# A nanobody against Clostridium phosphoserine phosphatase 1: the binder's loops on the target's E87–R101 surface

The target is phosphoserine phosphatase 1 from Clostridium, possibly only one domain of it.

Target sequence: MVTVYLTRHGQTVWNLDKRLQGSGNSDLTDHGIEQAEQLKKRVDSLQLDVIYTSPLERARKTANIIRGSRNIEIIEVDAFKEISFGEYEGYTEEELLKVGRGKEIKEIFNGNMDIKAPGGESLRNLYKRVGEALDNILKNSINKNILIVAHGMTLKAVMNYFNKGNGFYEEIMGQASLTKINCYKDKFHFEYINDTSHINKKINLGW

Starting nanobody sequence: DVQLQASGGGSVQAGGSLRLSCVASQNISRFLGVGWYRQVPGSQRERVALILEKVPFYAGSVEGRFTISRDNAKNSIYLQMNNLKPEDSAVYYCRAKRGKAYWGQGTQVTVSS

Residues are numbered sequentially along each chain. The structures are models, and every effect on binding described here comes from a computed interface score, not from an experiment.

## CDR2 and CDR3 at the edges of the site

The first candidate carried F57Y, a change in CDR2 of the binder. It was strongly disfavored by the calculation. In the baseline, F57 rested against the target's helix residues E95 and K98. With Y57, the model no longer placed the side chain dependably. Tyrosine keeps the aromatic ring but adds a polar hydroxyl, which may be unwelcome here. The baseline kept F57.

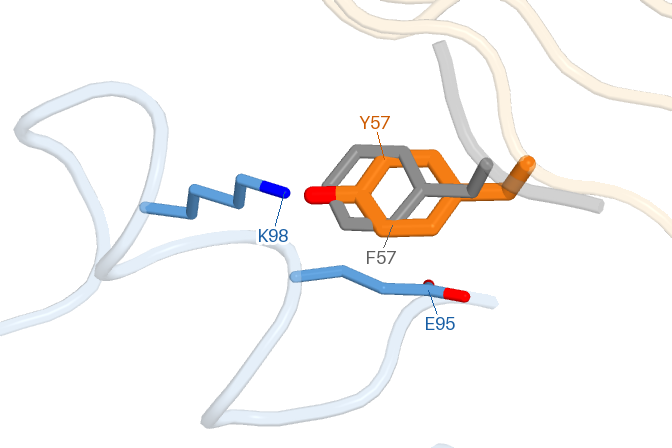
Close-up of F57Y, with the old side chain in gray, the new one in orange and the target's E95 and K98 in blue. In every panel, a dashed line is a polar contact in that particular model; the text goes by what most predictions agree on, which may be fewer bonds.

The next candidate was R98L, in the binder's CDR3. The calculation neither favored nor disfavored it. R98 had formed a salt bridge with the target's E87, while L98 made only slight contact with that residue. The lost charge pairing apparently counted for little in the prediction, perhaps because the leucine was no burden in its place. The baseline was unchanged.

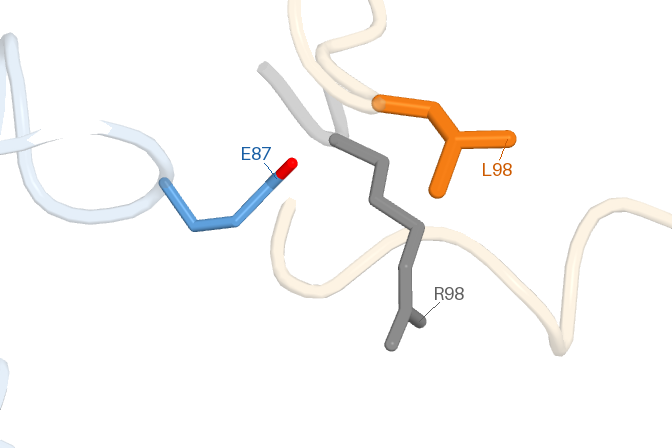
Close-up of R98L beside the target's E87.

R98S tested the same position with a small polar side chain. This candidate, too, was scored about level with the baseline. Again the salt bridge to E87 disappeared, leaving the serine with minimal contact. Since a greasy and a polar replacement fared alike, this salt bridge seems to add little to predicted binding. R98 stayed.

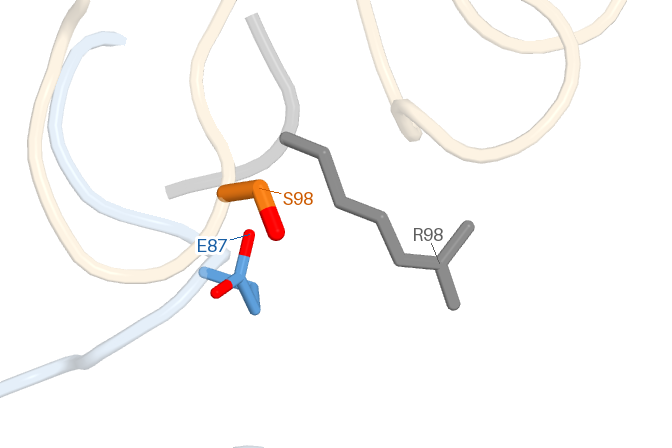
Close-up of R98S beside the target's E87.

Back in CDR2, a candidate replaced L52 with tyrosine, L52Y. It was strongly disfavored. L52 had packed against the target's Y91, E95, L96 and V99, a largely greasy patch. Y52 had no reliable modelled position there. A bigger side chain with a polar hydroxyl is probably a poor match for a space that leucine fills. L52 was retained.

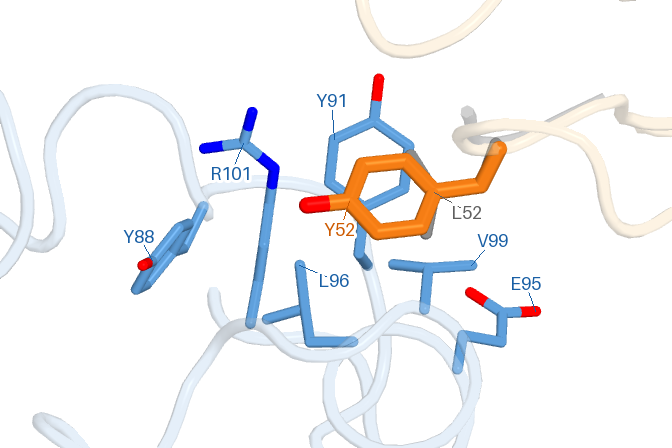
Close-up of L52Y, laid onto the earlier design's pose, with the target's Y88, Y91, E95, L96, V99 and R101.

## CDR1 beside Y91

The candidate G33S put a small polar side chain into CDR1 of the binder. It was strongly favored by the calculation and became the new baseline. G33 had scarcely met the target's Y91; S33 both packed against Y91 and hydrogen-bonded to it. The likely reason is that serine supplies a polar partner without much bulk.

Other contacts moved as well. The binder's R47 gained a hydrogen bond to the backbone of the target's G90 but no longer packed on R19, and R98 now packed on E87 while sitting near the like-charged R101. L52 lost its contact with L96. These shifts may share in the effect.

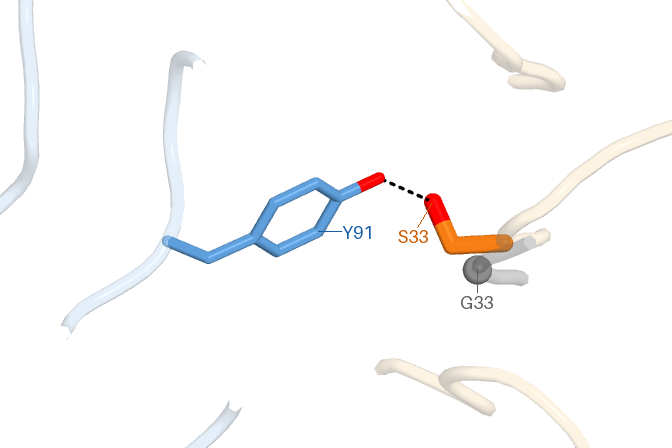
Close-up of G33S beside the target's Y91.

## CDR3 over the E87–Y91 loop

K97W came next, in CDR3 and on the S33 background. This candidate was strongly disfavored. The K97 side chain had hydrogen-bonded to the backbone of the target's E89. W97 instead hydrogen-bonded to the backbone of E87 and packed on E87, E89 and Y91, while the binder's R95 gained a hydrogen bond to Y91. More contact did not mean a better prediction; losing a positive charge near two glutamates is a plausible cost. K97 remained in the baseline.

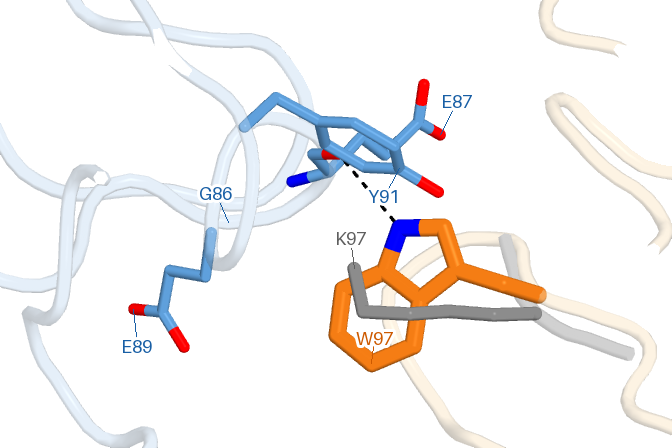
Close-up of K97W, with the target's G86, E87, E89 and Y91.

A second aromatic was tried at the same position, K97Y. It also was strongly disfavored by the calculation. Y97 packed on the target's E87 and Y91, but the lysine's hydrogen bond to the E89 backbone was gone. As with tryptophan, the positive charge was removed from an acidic stretch, which may outweigh the added packing. The baseline did not change.

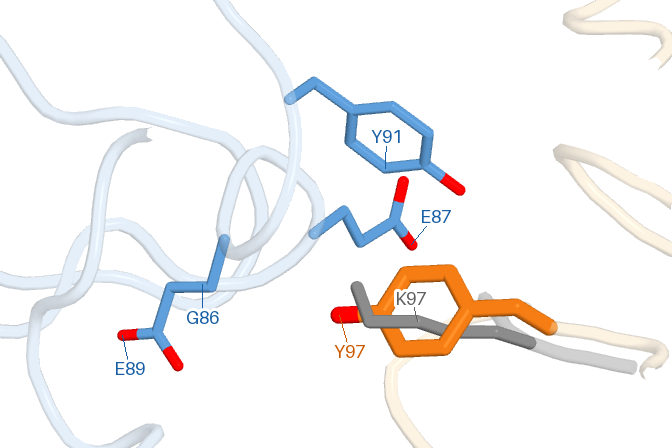
Close-up of K97Y, with the target's G86, E87, E89 and Y91.

## CDR1 and CDR2 across the central surface

In CDR1, the candidate L32Y exchanged a leucine for a larger aromatic residue. The calculation strongly disfavored it. In the baseline, L32 packed on the target's E87, Y91 and R101. Y32 could not be placed with confidence among them. The extra size is a likely difficulty, so L32 was kept.

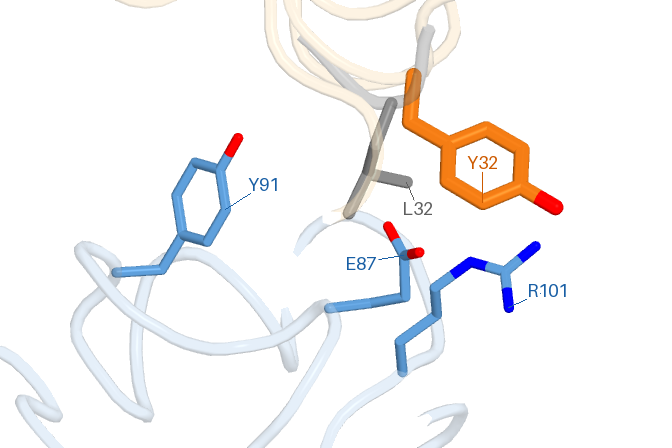
Close-up of L32Y, with the target's E87, Y91 and R101.

F57W returned to the CDR2 phenylalanine, this time with a larger ring system. Strongly disfavored, it left the baseline as it was. Where F57 had packed on the target's E95 and K98, W57 hardly met E95 and lost K98. The added bulk probably does not fit this spot.

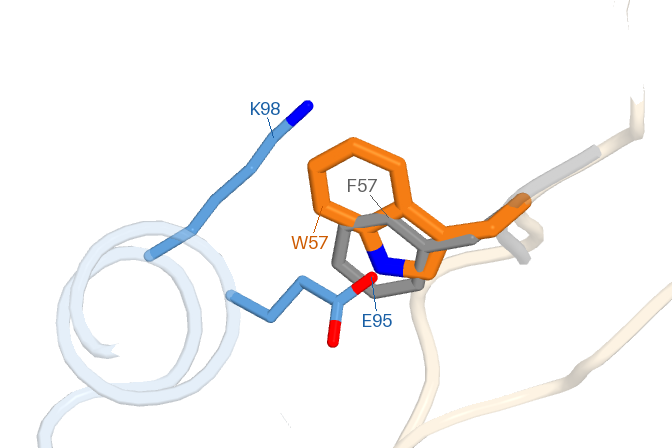
Close-up of F57W, with the target's E95 and K98.

L52Y was then repeated on the baseline that now held S33. It was again strongly disfavored. L52 was packing on the target's Y91, E95 and V99, and the tyrosine once more had no dependable modelled position. The change in CDR1 had not made room for this larger, more polar side chain, so leucine stayed at 52.

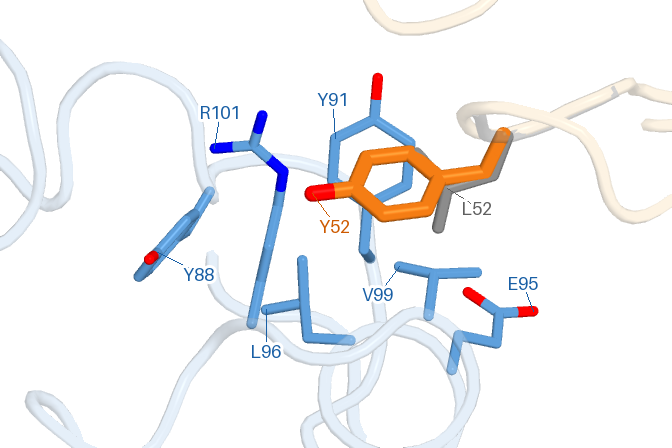
Close-up of L52Y, laid onto the earlier design's pose, with the target's Y88, Y91, E95, L96, V99 and R101.

## CDR3 near G86 and G119

The candidate G99L gave a CDR3 glycine a greasy side chain. It was favored by the calculation, and L99 was carried forward with S33. G99 had only grazed the target's E87, whereas L99 packed on G86, E87 and G119. The binder's L52 also regained its contact with L96. Filling space that glycine left open is the probable reason.

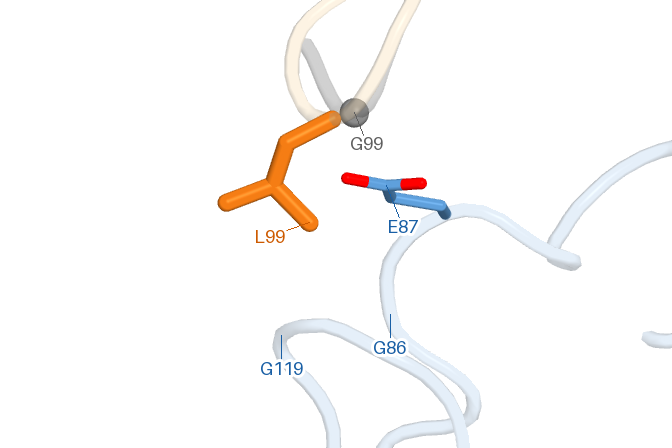
Close-up of G99L, with the target's G86, E87 and G119.

## CDR2 over the helix

L52F tested an aromatic side chain without tyrosine's hydroxyl. This candidate was disfavored, though less severely than L52Y had been. F52 packed on the same target residues as L52 had: Y91, E95, L96 and V99. The contact list therefore does not explain the drop. A flat ring may simply fill the space less well than a branched leucine. L52 remained.

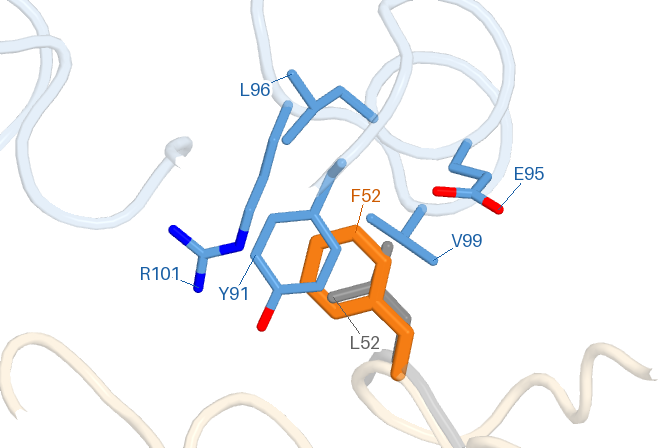
Close-up of L52F, with the target's Y91, E95, L96, V99 and R101.

## Further along CDR2 and CDR3

K54D reversed the charge of a CDR2 side chain. The calculation gave it about the same standing as the baseline, which was kept. Neither K54 nor D54 held a steady contact with the target, which fits the lack of effect. The binder's L32 did pick up packing on Y91, without visible benefit.

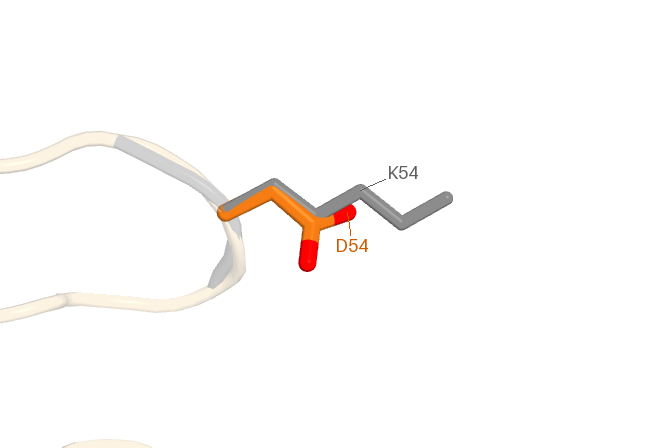
Close-up of K54D, with no target residue close enough to be drawn.

In CDR3, K100N swapped a charged side chain for a neutral polar one. It was neither favored nor disfavored. Neither residue had a lasting contact with the target, so the charge at this position seems to matter little to the prediction. K100 stayed.

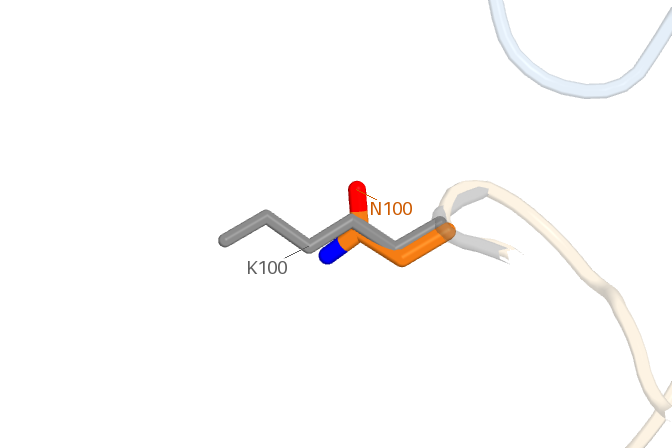
Close-up of K100N, with no target residue close enough to be drawn.

The neighboring candidate, A101G, removed a methyl group. Its predicted standing was essentially unchanged. Both A101 and G101 lacked steady contact with the target, leaving little for so small a change to disturb. The baseline kept its alanine.

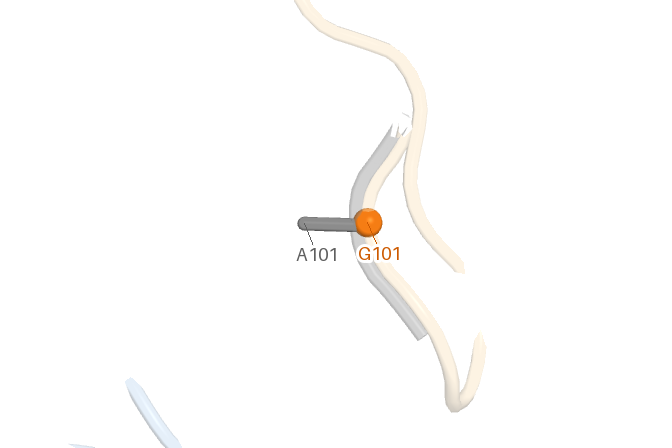
Close-up of A101G, with no target residue close enough to be drawn.

## Around Y91

L50I, in CDR2, exchanged one greasy side chain for another of the same size. The calculation showed no clear preference. Both L50 and I50 packed on the target's Y91, so the main contact survived. The framework residue Q44 lost a hydrogen bond to the target's D27, and L52 lost its contact with L96, yet neither loss visibly moved the result. L50 was retained.

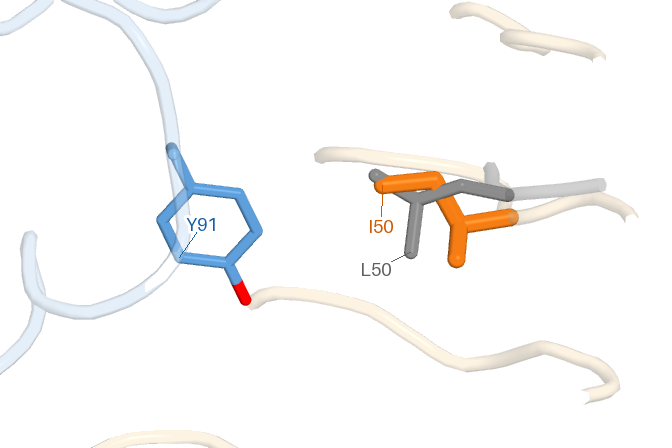
Close-up of L50I beside the target's Y91.

L32E placed a negative charge in CDR1. It was strongly disfavored. L32 had been packing on the target's E87 and R101; E32 had no trustworthy modelled position. Repulsion from E87 is a plausible cause, even with the positive R101 nearby. The baseline kept L32.

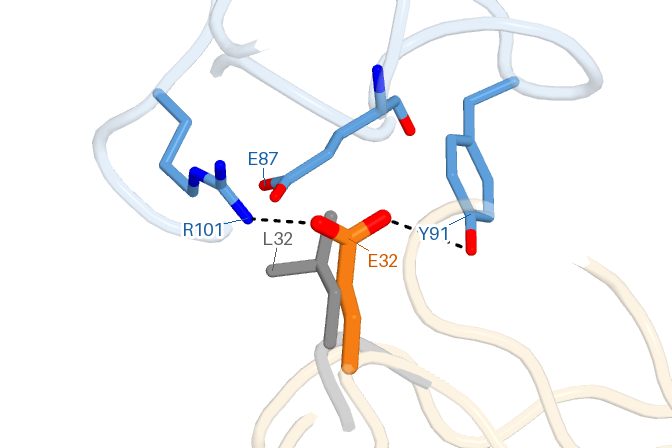
Close-up of L32E, with the target's E87, Y91 and R101.

R95F replaced a positive CDR3 side chain with an aromatic one. It was scored about the same as the baseline, which stood. R95 had made only marginal contact with the target's Y91, and F95 made no steady contact at all. L32 gained packing on Y91, but with no clear gain overall.

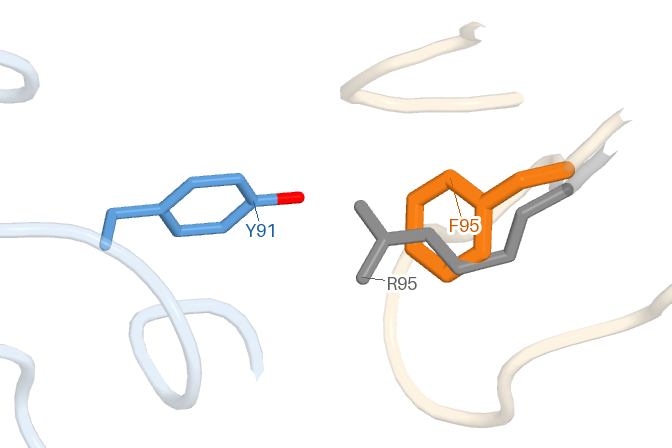
Close-up of R95F beside the target's Y91.

## The resulting interface

The best design combines G33S and G99L, and the calculation strongly favors it over the starting nanobody.

Best design sequence: DVQLQASGGGSVQAGGSLRLSCVASQNISRFLSVGWYRQVPGSQRERVALILEKVPFYAGSVEGRFTISRDNAKNSIYLQMNNLKPEDSAVYYCRAKRLKAYWGQGTQVTVSS

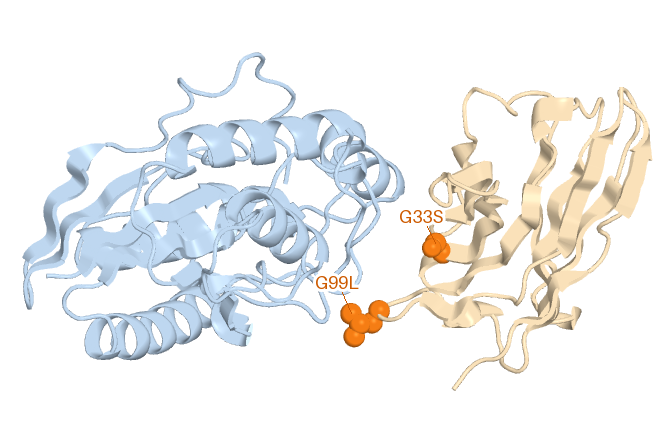
The whole complex, with the target in pale blue, the binder in pale orange and the side chains that differ from the start as orange spheres.

The predictions favor a binder that sets compact, greasy side chains against the target's Y91 and the helix beyond it. Position 52 favors leucine over tyrosine or phenylalanine. Position 32 also favors leucine, with both a larger aromatic and a negative charge strongly disfavored. At 57, phenylalanine is preferred; an added hydroxyl or a bulkier ring is best avoided. Position 50 accepts leucine or isoleucine.

Beside Y91, position 33 suits a small polar serine, though contacts elsewhere shifted with that change. Position 97 favors lysine, whose side chain reaches the backbone of E87 and E89 in the best design; aromatics there are disfavored despite their packing. At 99, leucine uses space near G86, E87 and G119 that glycine leaves empty.

Other positions look permissive for the changes tried: 54, 95, 100 and 101 in the later baseline, and 98 before S33 and L99 were present. The salt bridge from R98 to E87 therefore deserves less weight than its chemistry suggests, with the caution that it was not retested in the best design.